Stepwise mutation of a minibinder against a class I SAM-dependent methyltransferase

The starting design, a 64-residue minibinder, lay with its strands and loops against a helix and a neighbouring strand of a class I SAM-dependent methyltransferase from Actinomycetes. All structures and outcomes described here were computed by structure prediction, and none was measured.

Target sequence: MASRTVPERITWAVDQIQVAPGQRILEIGCGRGVAISLICDRLETGLVSGIDRSSTAVEAASALNARHLASGLATLRTVSLEDLQPPGLAFDTVFAVNVNLFWVRPPGQELEKIRRMLAPGGTLHLIYEPPSGDKARSTAETTETALEQAGYAVTTCTATARSGATLLCLTGRPR

Starting design: MERTYVVFDLDTGETVPSHFTLPADASPEELARRAAEIVPASEVKLFDPDGGDPVAIRIEEALR

Computed backbone of the complex, before any changes:
């Protein structure tokens, strides 16, 4: 097995969000831009925007995705969700992989900002690879509660990675 | 032979939305001059969409 393969949580996440060629997609906490790269392989007329508060991460993501930045399929910003200025056009999909949106403040503010950025019928996907089964349960419960309290209808999907770890996706649709 | 350069602004930590194309044998001075036309940075990193090694440029040093 190659040591530089794409993490299974990332390929699974891109499958969960069901990329269509014309979609507008936002990744919160894009890291080194691996999901961005996979999404760009599926886009034709759409675009994917990635944000991360780490300029080191955005630099790495820009290097990895230079082709897609030049073609206009991808944009990358060094910014937190809190400081992000909502774009003029809404997103069909917003997603995050292993991002703790609820770390230091009540989650309602972040989730409401995301709701305002979603197009009608748009969806939020919060994807996790928790370190244990107990953490998977608590993460799912905490995240489901936060989404419901913020006015999202929630569905939850799980899978078992080849490593045996749980992959978890909570999909929120604004009511 | 031409090469496209995607620009990362090392002063702000932001990806620049514009890119430029120059001959593959362009000098550091030519790279710096073109980068300075699109971003007011003192230092940039240039990425090649075709997979070449990144190039770091200190704009004022390269223009001297």
């Amino acid at each position: 097995m190659a040591s530089r393969t794409v993490p299974e949580r990332i390929t699974w996440a891109v499958d969960q969000i069901q990329v269509a060629p014309g979609q507008r997609i936002l990744e919160i906490g894009c890291g080194r831009g691996v999901a961005i790269s996979l999404i760009c392989d599926r886009l034709e007329t759409g675009l994917v925007s990635g944000i991360d508060r780490s300029s080191t991460a955005v630099e790495a993501a820009s290097a990895l995705n230079a082709r897609h930045l030049a073609s206009g399929l991808a944009t990358l910003r060094t910014v937190s969700l809190e400081d992000l200025q909502p774009p003029g056009l809404a997103f069909d999909t917003v997603f995050a992989v292993n991002v703790n949106l609820f770390w230091v403040r009540p989650p309602g503010q972040e989730l409401e900002k995301i709701r305002r950025m979603l197009a009608p019928g748009g969806t939020l996907h919060l994807i996790y690879e928790p370190p244990s089964g107990d953490k998977a349960r608590s993460t799912a419960e905490t995240t489901e509660t936060a989404l419901e309290q913020a006015g999202y209808a929630v569905t939850t999907c799980t899978a078992t990675a080849r490593s045996g770890a749980t992959l978890l996706c909570l999909t929120g649709r604004p009511r | 032979m031409e090469r496209t350069y995607v620009v990362f602004d090392l002063d702000t930590g932001e990806t620049v939305p514009s890119h430029f194309t120059l001959p593959a044998d362009a000098s550091p001075e030519e790279l710096a001059r073109r980068a300075a036309e699109i971003v007011p940075a003192s230092e940039v990193k240039l990425f090649d969409p075709d997979g070449g090694d990144p190039v770091a440029i200190r704009i004022e040093e390269a223009l001297r």

Along the target's helical surface, binder F8 packed against V58 and E59, F47 against S62 and A63, P49 against A66 and R67, V6 against A66, L69 and A70, and H19 against A70. Binder K45 formed a salt bridge with E59, and T15 a hydrogen bond with S62. At the target strand, binder G13 and E14 hydrogen-bonded to T78, and E14 formed a salt bridge with R77. Each step mutated the working design, meaning the best one so far.

Given E14Q and F47H, the first variant was expected to fall far short of the starting design in binding, and it had no reliable pose. Glutamine removed the charge that paired with target R77, while histidine put a smaller, more polar ring against target S62 and A63. Either could have been responsible.

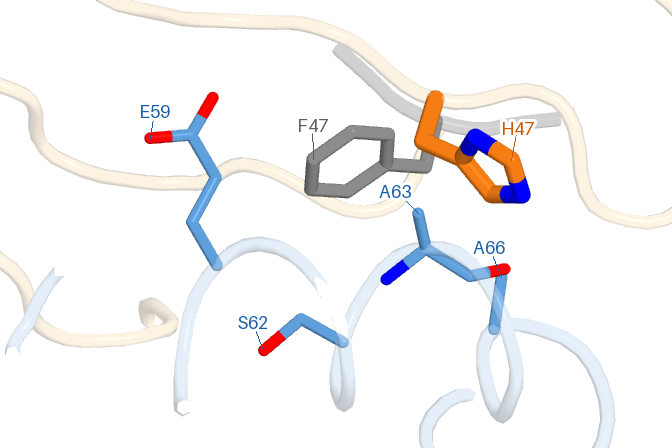
F47H, overlaid on the earlier pose, near target E59, S62, A63 and A66, with the old side chain gray, the new one orange and target residues blue. The close-ups each come from a single predicted structure, whose polar contacts are dashed; the text counts only contacts that most of the models share.

With D48A, predicted binding suffered greatly, and the binder could not be placed with confidence. The aspartate had only grazed target A66, so contacts did not explain the loss; its polar group may have supported the binder's own shape.

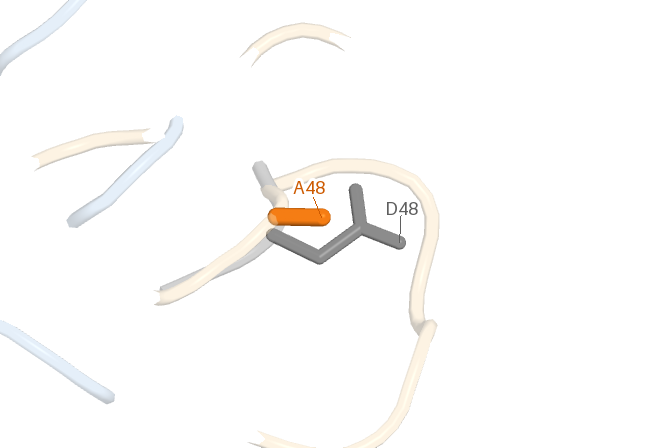
D48A, overlaid on the earlier pose, with no target residue close enough to draw.

The P54V variant's predicted affinity decreased, and its placement was uncertain. This loop proline had made no consistent contact with the target, so any effect was probably indirect, perhaps through lost backbone rigidity.

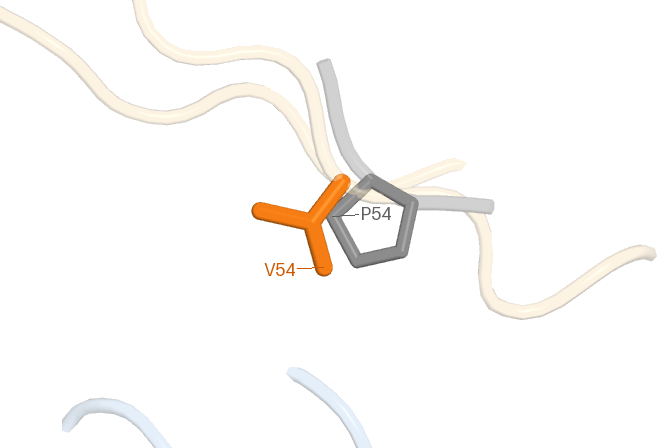
P54V, with no target residue near enough to show.

After F8L, modelled binding was greatly improved. Phenylalanine had packed against target V58 and E59, whereas leucine kept only E59. Nearby, binder G13 now bonded to T78 backbone to backbone, E14 gave up its T78 contacts and packed against R77, and T15 gained packing against L69. The smaller side chain apparently let the binder's second strand settle better against the target strand. This variant became the working design.

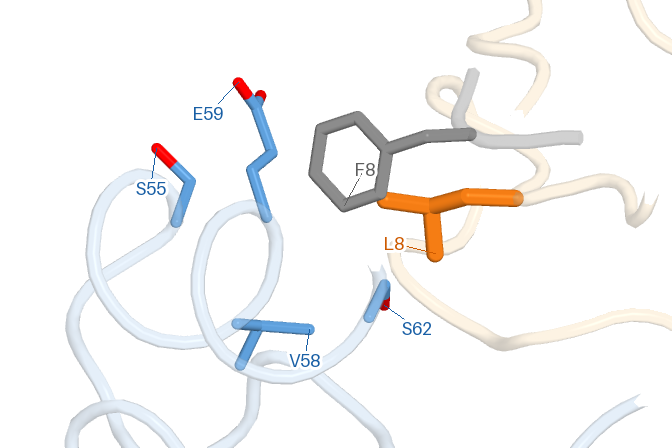
F8L beside target S55, V58, E59 and S62.

The binder bearing H19T and K45R was predicted to underperform the working design by a wide margin, and no dependable arrangement emerged. Binder H19 had only brushed target A70, while K45 both packed against E59 and paired with its charge. Arginine kept the positive charge, so its different shape may have mattered, although H19T could not be excluded.

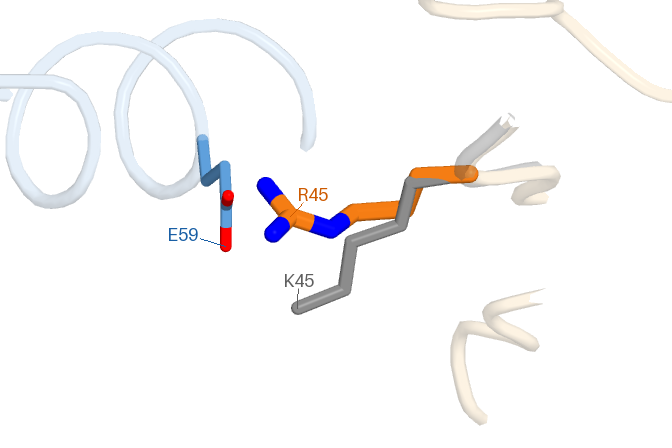
K45R, overlaid on the earlier pose, with target E59.

Introduced together, L8I and L10E severely compromised the computed affinity and left the binding mode unresolved. Isoleucine branches closer to the backbone than leucine and may have fitted poorly against target E59. Glutamate at position 10, where leucine had lightly touched E59, could also have been repelled by it.

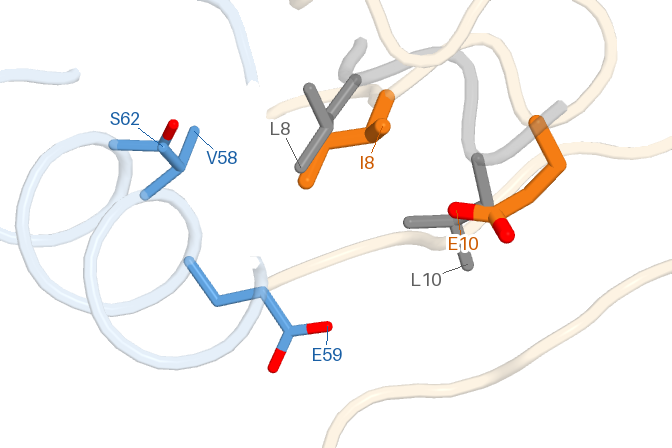
L8I and L10E with target V58, E59 and S62.

Given G13A and F47I, the variant was expected to bind far less well, and it lacked a trustworthy pose. An added methyl group may have crowded the backbone bond between binder G13 and target T78, while isoleucine removed the flat ring that had covered target E59, S62 and A63. The two effects were not separated.

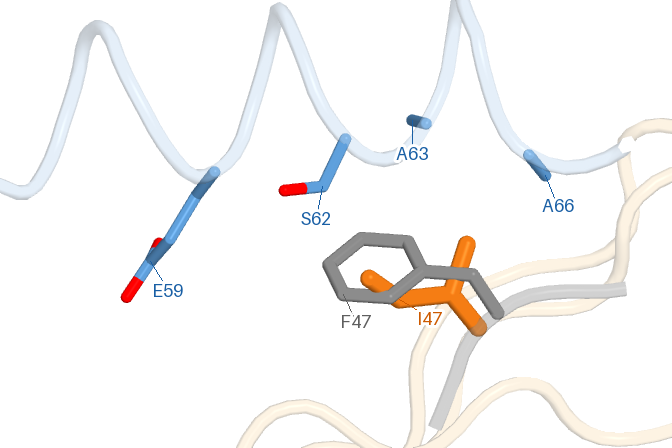
F47I facing target E59, S62, A63 and A66.

With D48N and P49V, predicted binding improved greatly. Asparagine grazed target A66 as aspartate had, and valine packed against A66 and R67 as proline had. The new contact was a salt bridge from binder D50 to target R67. Replacing the proline may have freed the loop to make it, and asparagine preserved the small polar side chain that D48A had removed, but neither mutation could be credited alone. Both joined F8L in the working design.

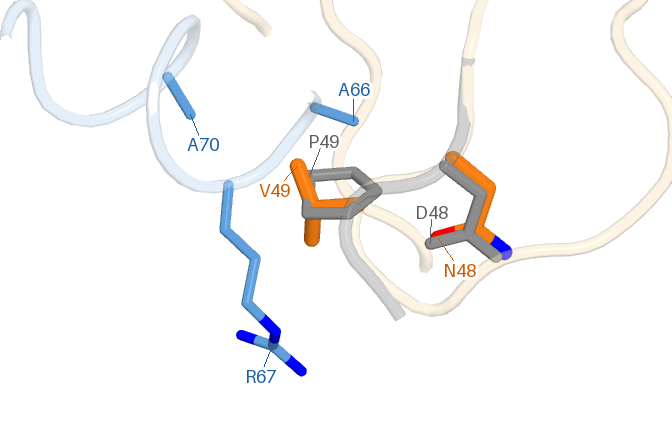
P49V and D48N near target A66, R67 and A70.

The L8G variant's predicted affinity decreased sharply, with no credible placement on the target. Glycine removed the packing against target E59 and may have loosened the binder's first strand. Smaller was therefore not simply better: leucine appeared to supply about the right volume.

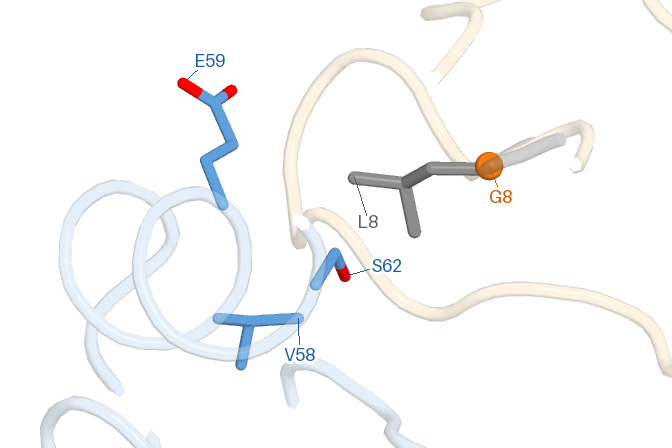
L8G, overlaid on the earlier pose, with target V58, E59 and S62.

After L10M and K45I, modelled binding was much reduced and the pose was uncertain. Methionine was a conservative replacement for a leucine at the fringe of the interface. Isoleucine could not form lysine's salt bridge with target E59, which made it the likelier, though unproven, cause.

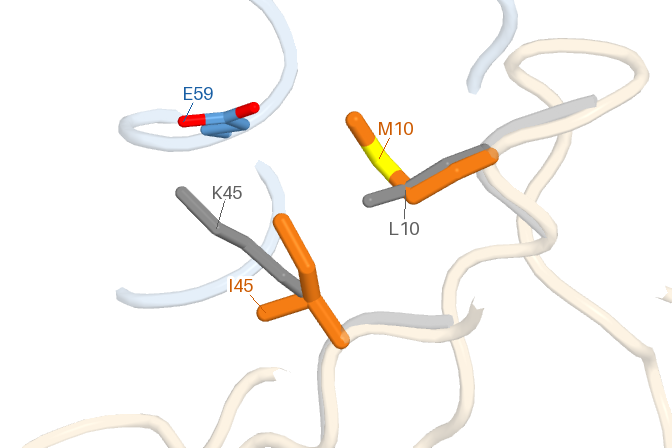
L10M and K45I, overlaid on the earlier pose, with target E59.

The binder bearing T15R was predicted to perform far below the working design and could not be reliably positioned. Threonine had packed against target L69 and L76 and hydrogen-bonded to the L76 backbone through both its main chain and its hydroxyl. A long, charged arginine was probably ill suited to this close, leucine-lined site.

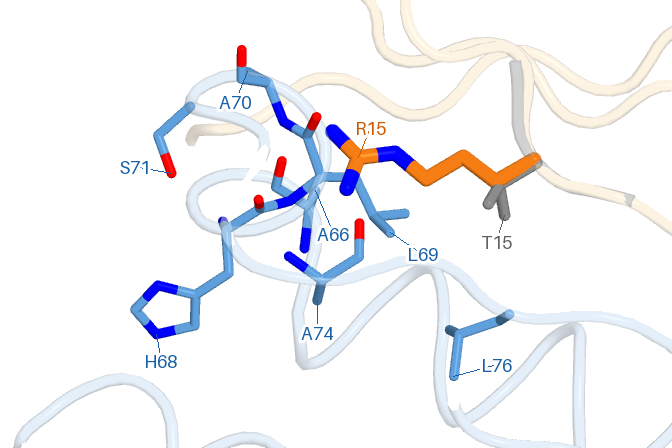
T15R, overlaid on the earlier pose, among target A66, H68, L69, A70, S71, A74 and L76.

Introduced as a pair, T15V and V49I lowered the computed affinity. Isoleucine at position 49 still packed against target A66 and R67. Valine at position 15 retained the packing against L69 and L76 and the main-chain bond, but lost the hydroxyl's bond to L76. Because valine and threonine are so similar in shape, this suggested that the hydroxyl mattered, although the bulkier I49 may have contributed.

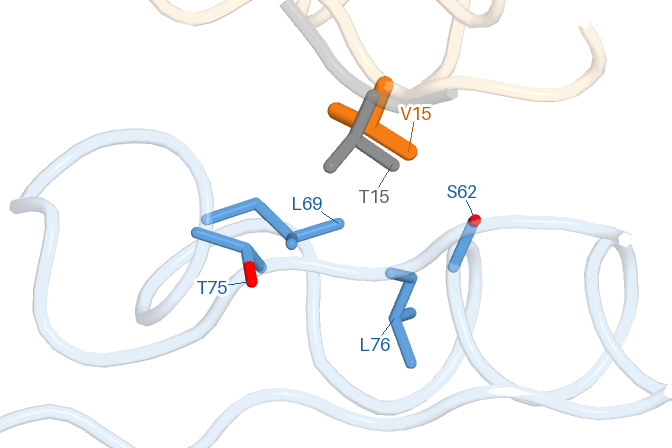
T15V beside target S62, L69, T75 and L76.

Given L8F and K45F, the variant was expected to fall well short of the working design, and its position on the target was unresolved. Both original residues had packed against target E59. The pair reversed the favourable F8L mutation and removed the salt bridge, so each plausibly carried a cost.

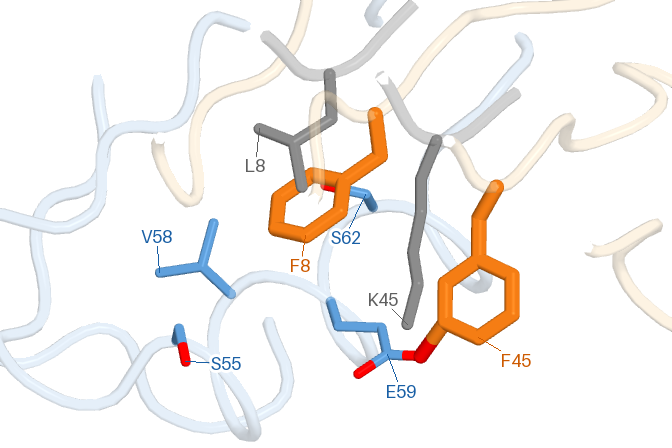
L8F and K45F with target S55, V58, E59 and S62.

With K45A and N48Y, predicted binding suffered heavily, leaving no dependable pose. Alanine could neither reach target E59 nor balance its charge. Tyrosine added a large ring where asparagine had scarcely touched target A66, and may have been a separate liability.

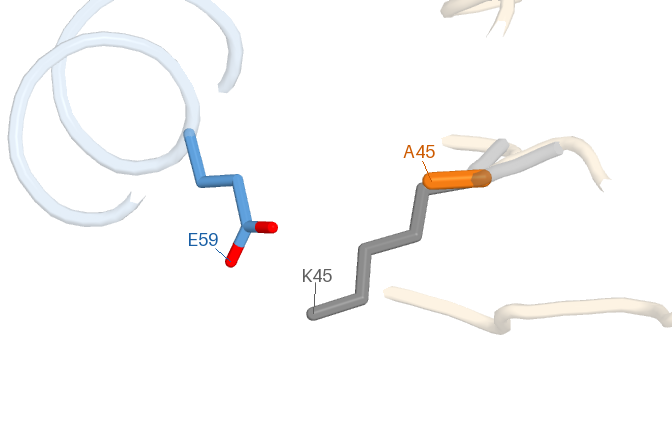
K45A, overlaid on the earlier pose, with target E59.

The K45P variant's predicted affinity dropped steeply, and the binder could not be confidently placed. Here the lysine was changed alone. However, proline both removes the charge facing target E59 and tends to disrupt a strand, so the loss could not be assigned solely to the salt bridge.

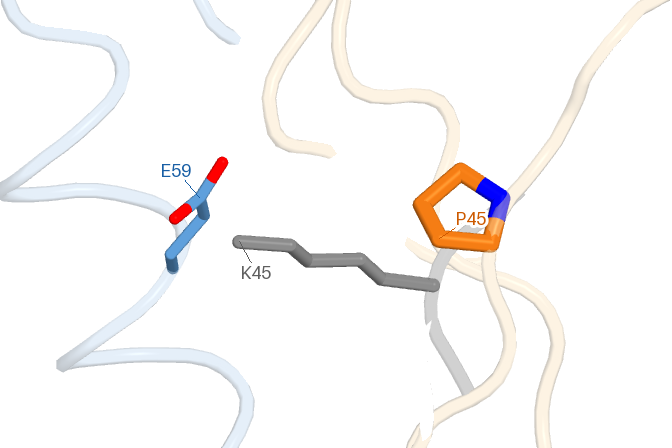
K45P, overlaid on the earlier pose, with target E59.

After E14L, modelled binding was greatly reduced. Leucine packed against target R77 just as glutamate had, so the contacts alone did not account for the result. A negative charge beside the arginine may have helped, even though the working design showed no salt bridge there.

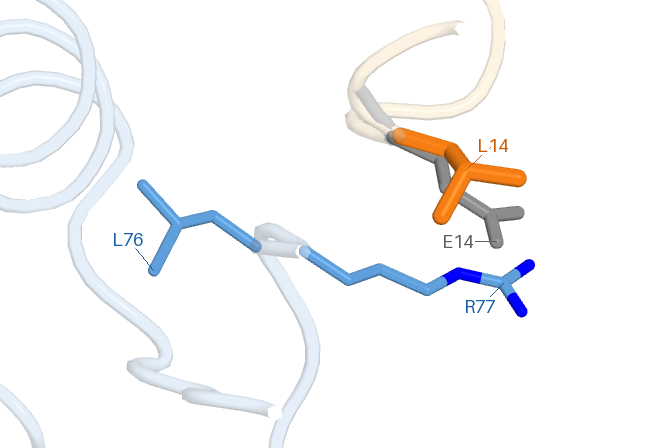
E14L next to target L76 and R77.

The binder bearing T12Q and T15Y was predicted to underperform badly, with no reliable binding mode. Binder T12 had made only glancing contact with target R77 and T78. Tyrosine at position 15 seemed the likelier cause, since it replaced threonine's close fit against L69 and L76 with a bulky ring, but it was not tested alone.

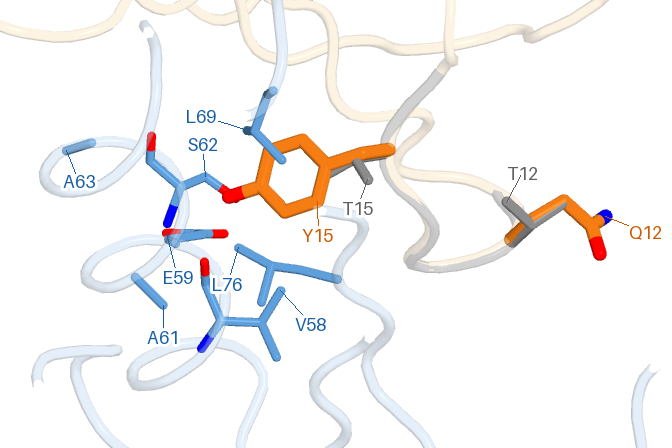
T15Y and T12Q with target V58, E59, A61, S62, A63, L69 and L76.

Introduced into the binder, V6N strongly compromised the computed affinity and left the pose in doubt. Valine had rested on target A66, L69 and A70, a nonpolar patch whose side chains probably offered an amide nothing to hydrogen-bond with.

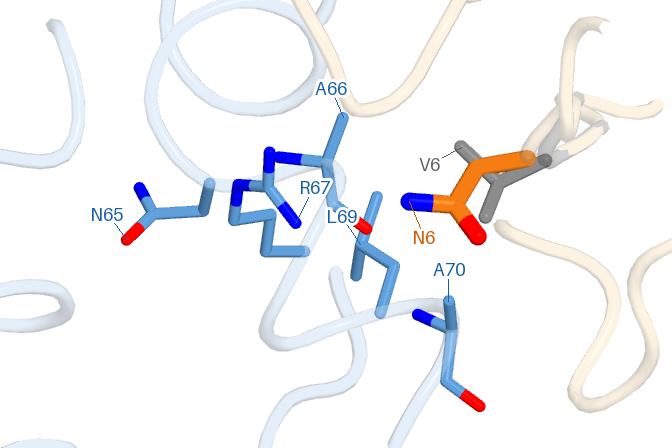
V6N against target N65, A66, R67, L69 and A70.

The best design overall carried F8L, D48N and P49V. It had a confidently modelled interface and was predicted to bind far better than the starting design.

Final design: MERTYVVLDLDTGETVPSHFTLPADASPEELARRAAEIVPASEVKLFNVDGGDPVAIRIEEALR

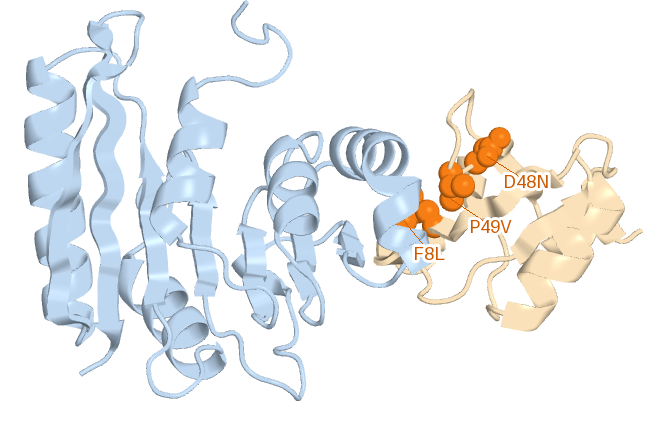
The final complex, with the target pale blue, the binder pale orange and the side chains that differ from the start as orange spheres.

Taken together, the predictions favoured a binder that paired with the target strand while covering the adjacent helix. At the strand, they favoured binder G13 bonding to the T78 backbone, an acidic E14 beside R77, and a small, hydroxyl-bearing T15 against L69 and L76. Along the helix, they favoured nonpolar V6 on A66, L69 and A70, and a medium-sized L8 against E59. The best design also kept aromatic F47 over E59, S62 and A63, K45 paired with E59, and H19 bonded to the A70 backbone, although the evidence for these came mostly from paired mutations. N48 and V49 were favoured together, with D50 reaching target R67. The predictions argued against a polar residue at binder position 6, phenylalanine or glycine at 8, leucine at 14, bulk at 15 and any tested replacement of K45, as well as against D48A and P54V, which lay at or beyond the edge of the interface.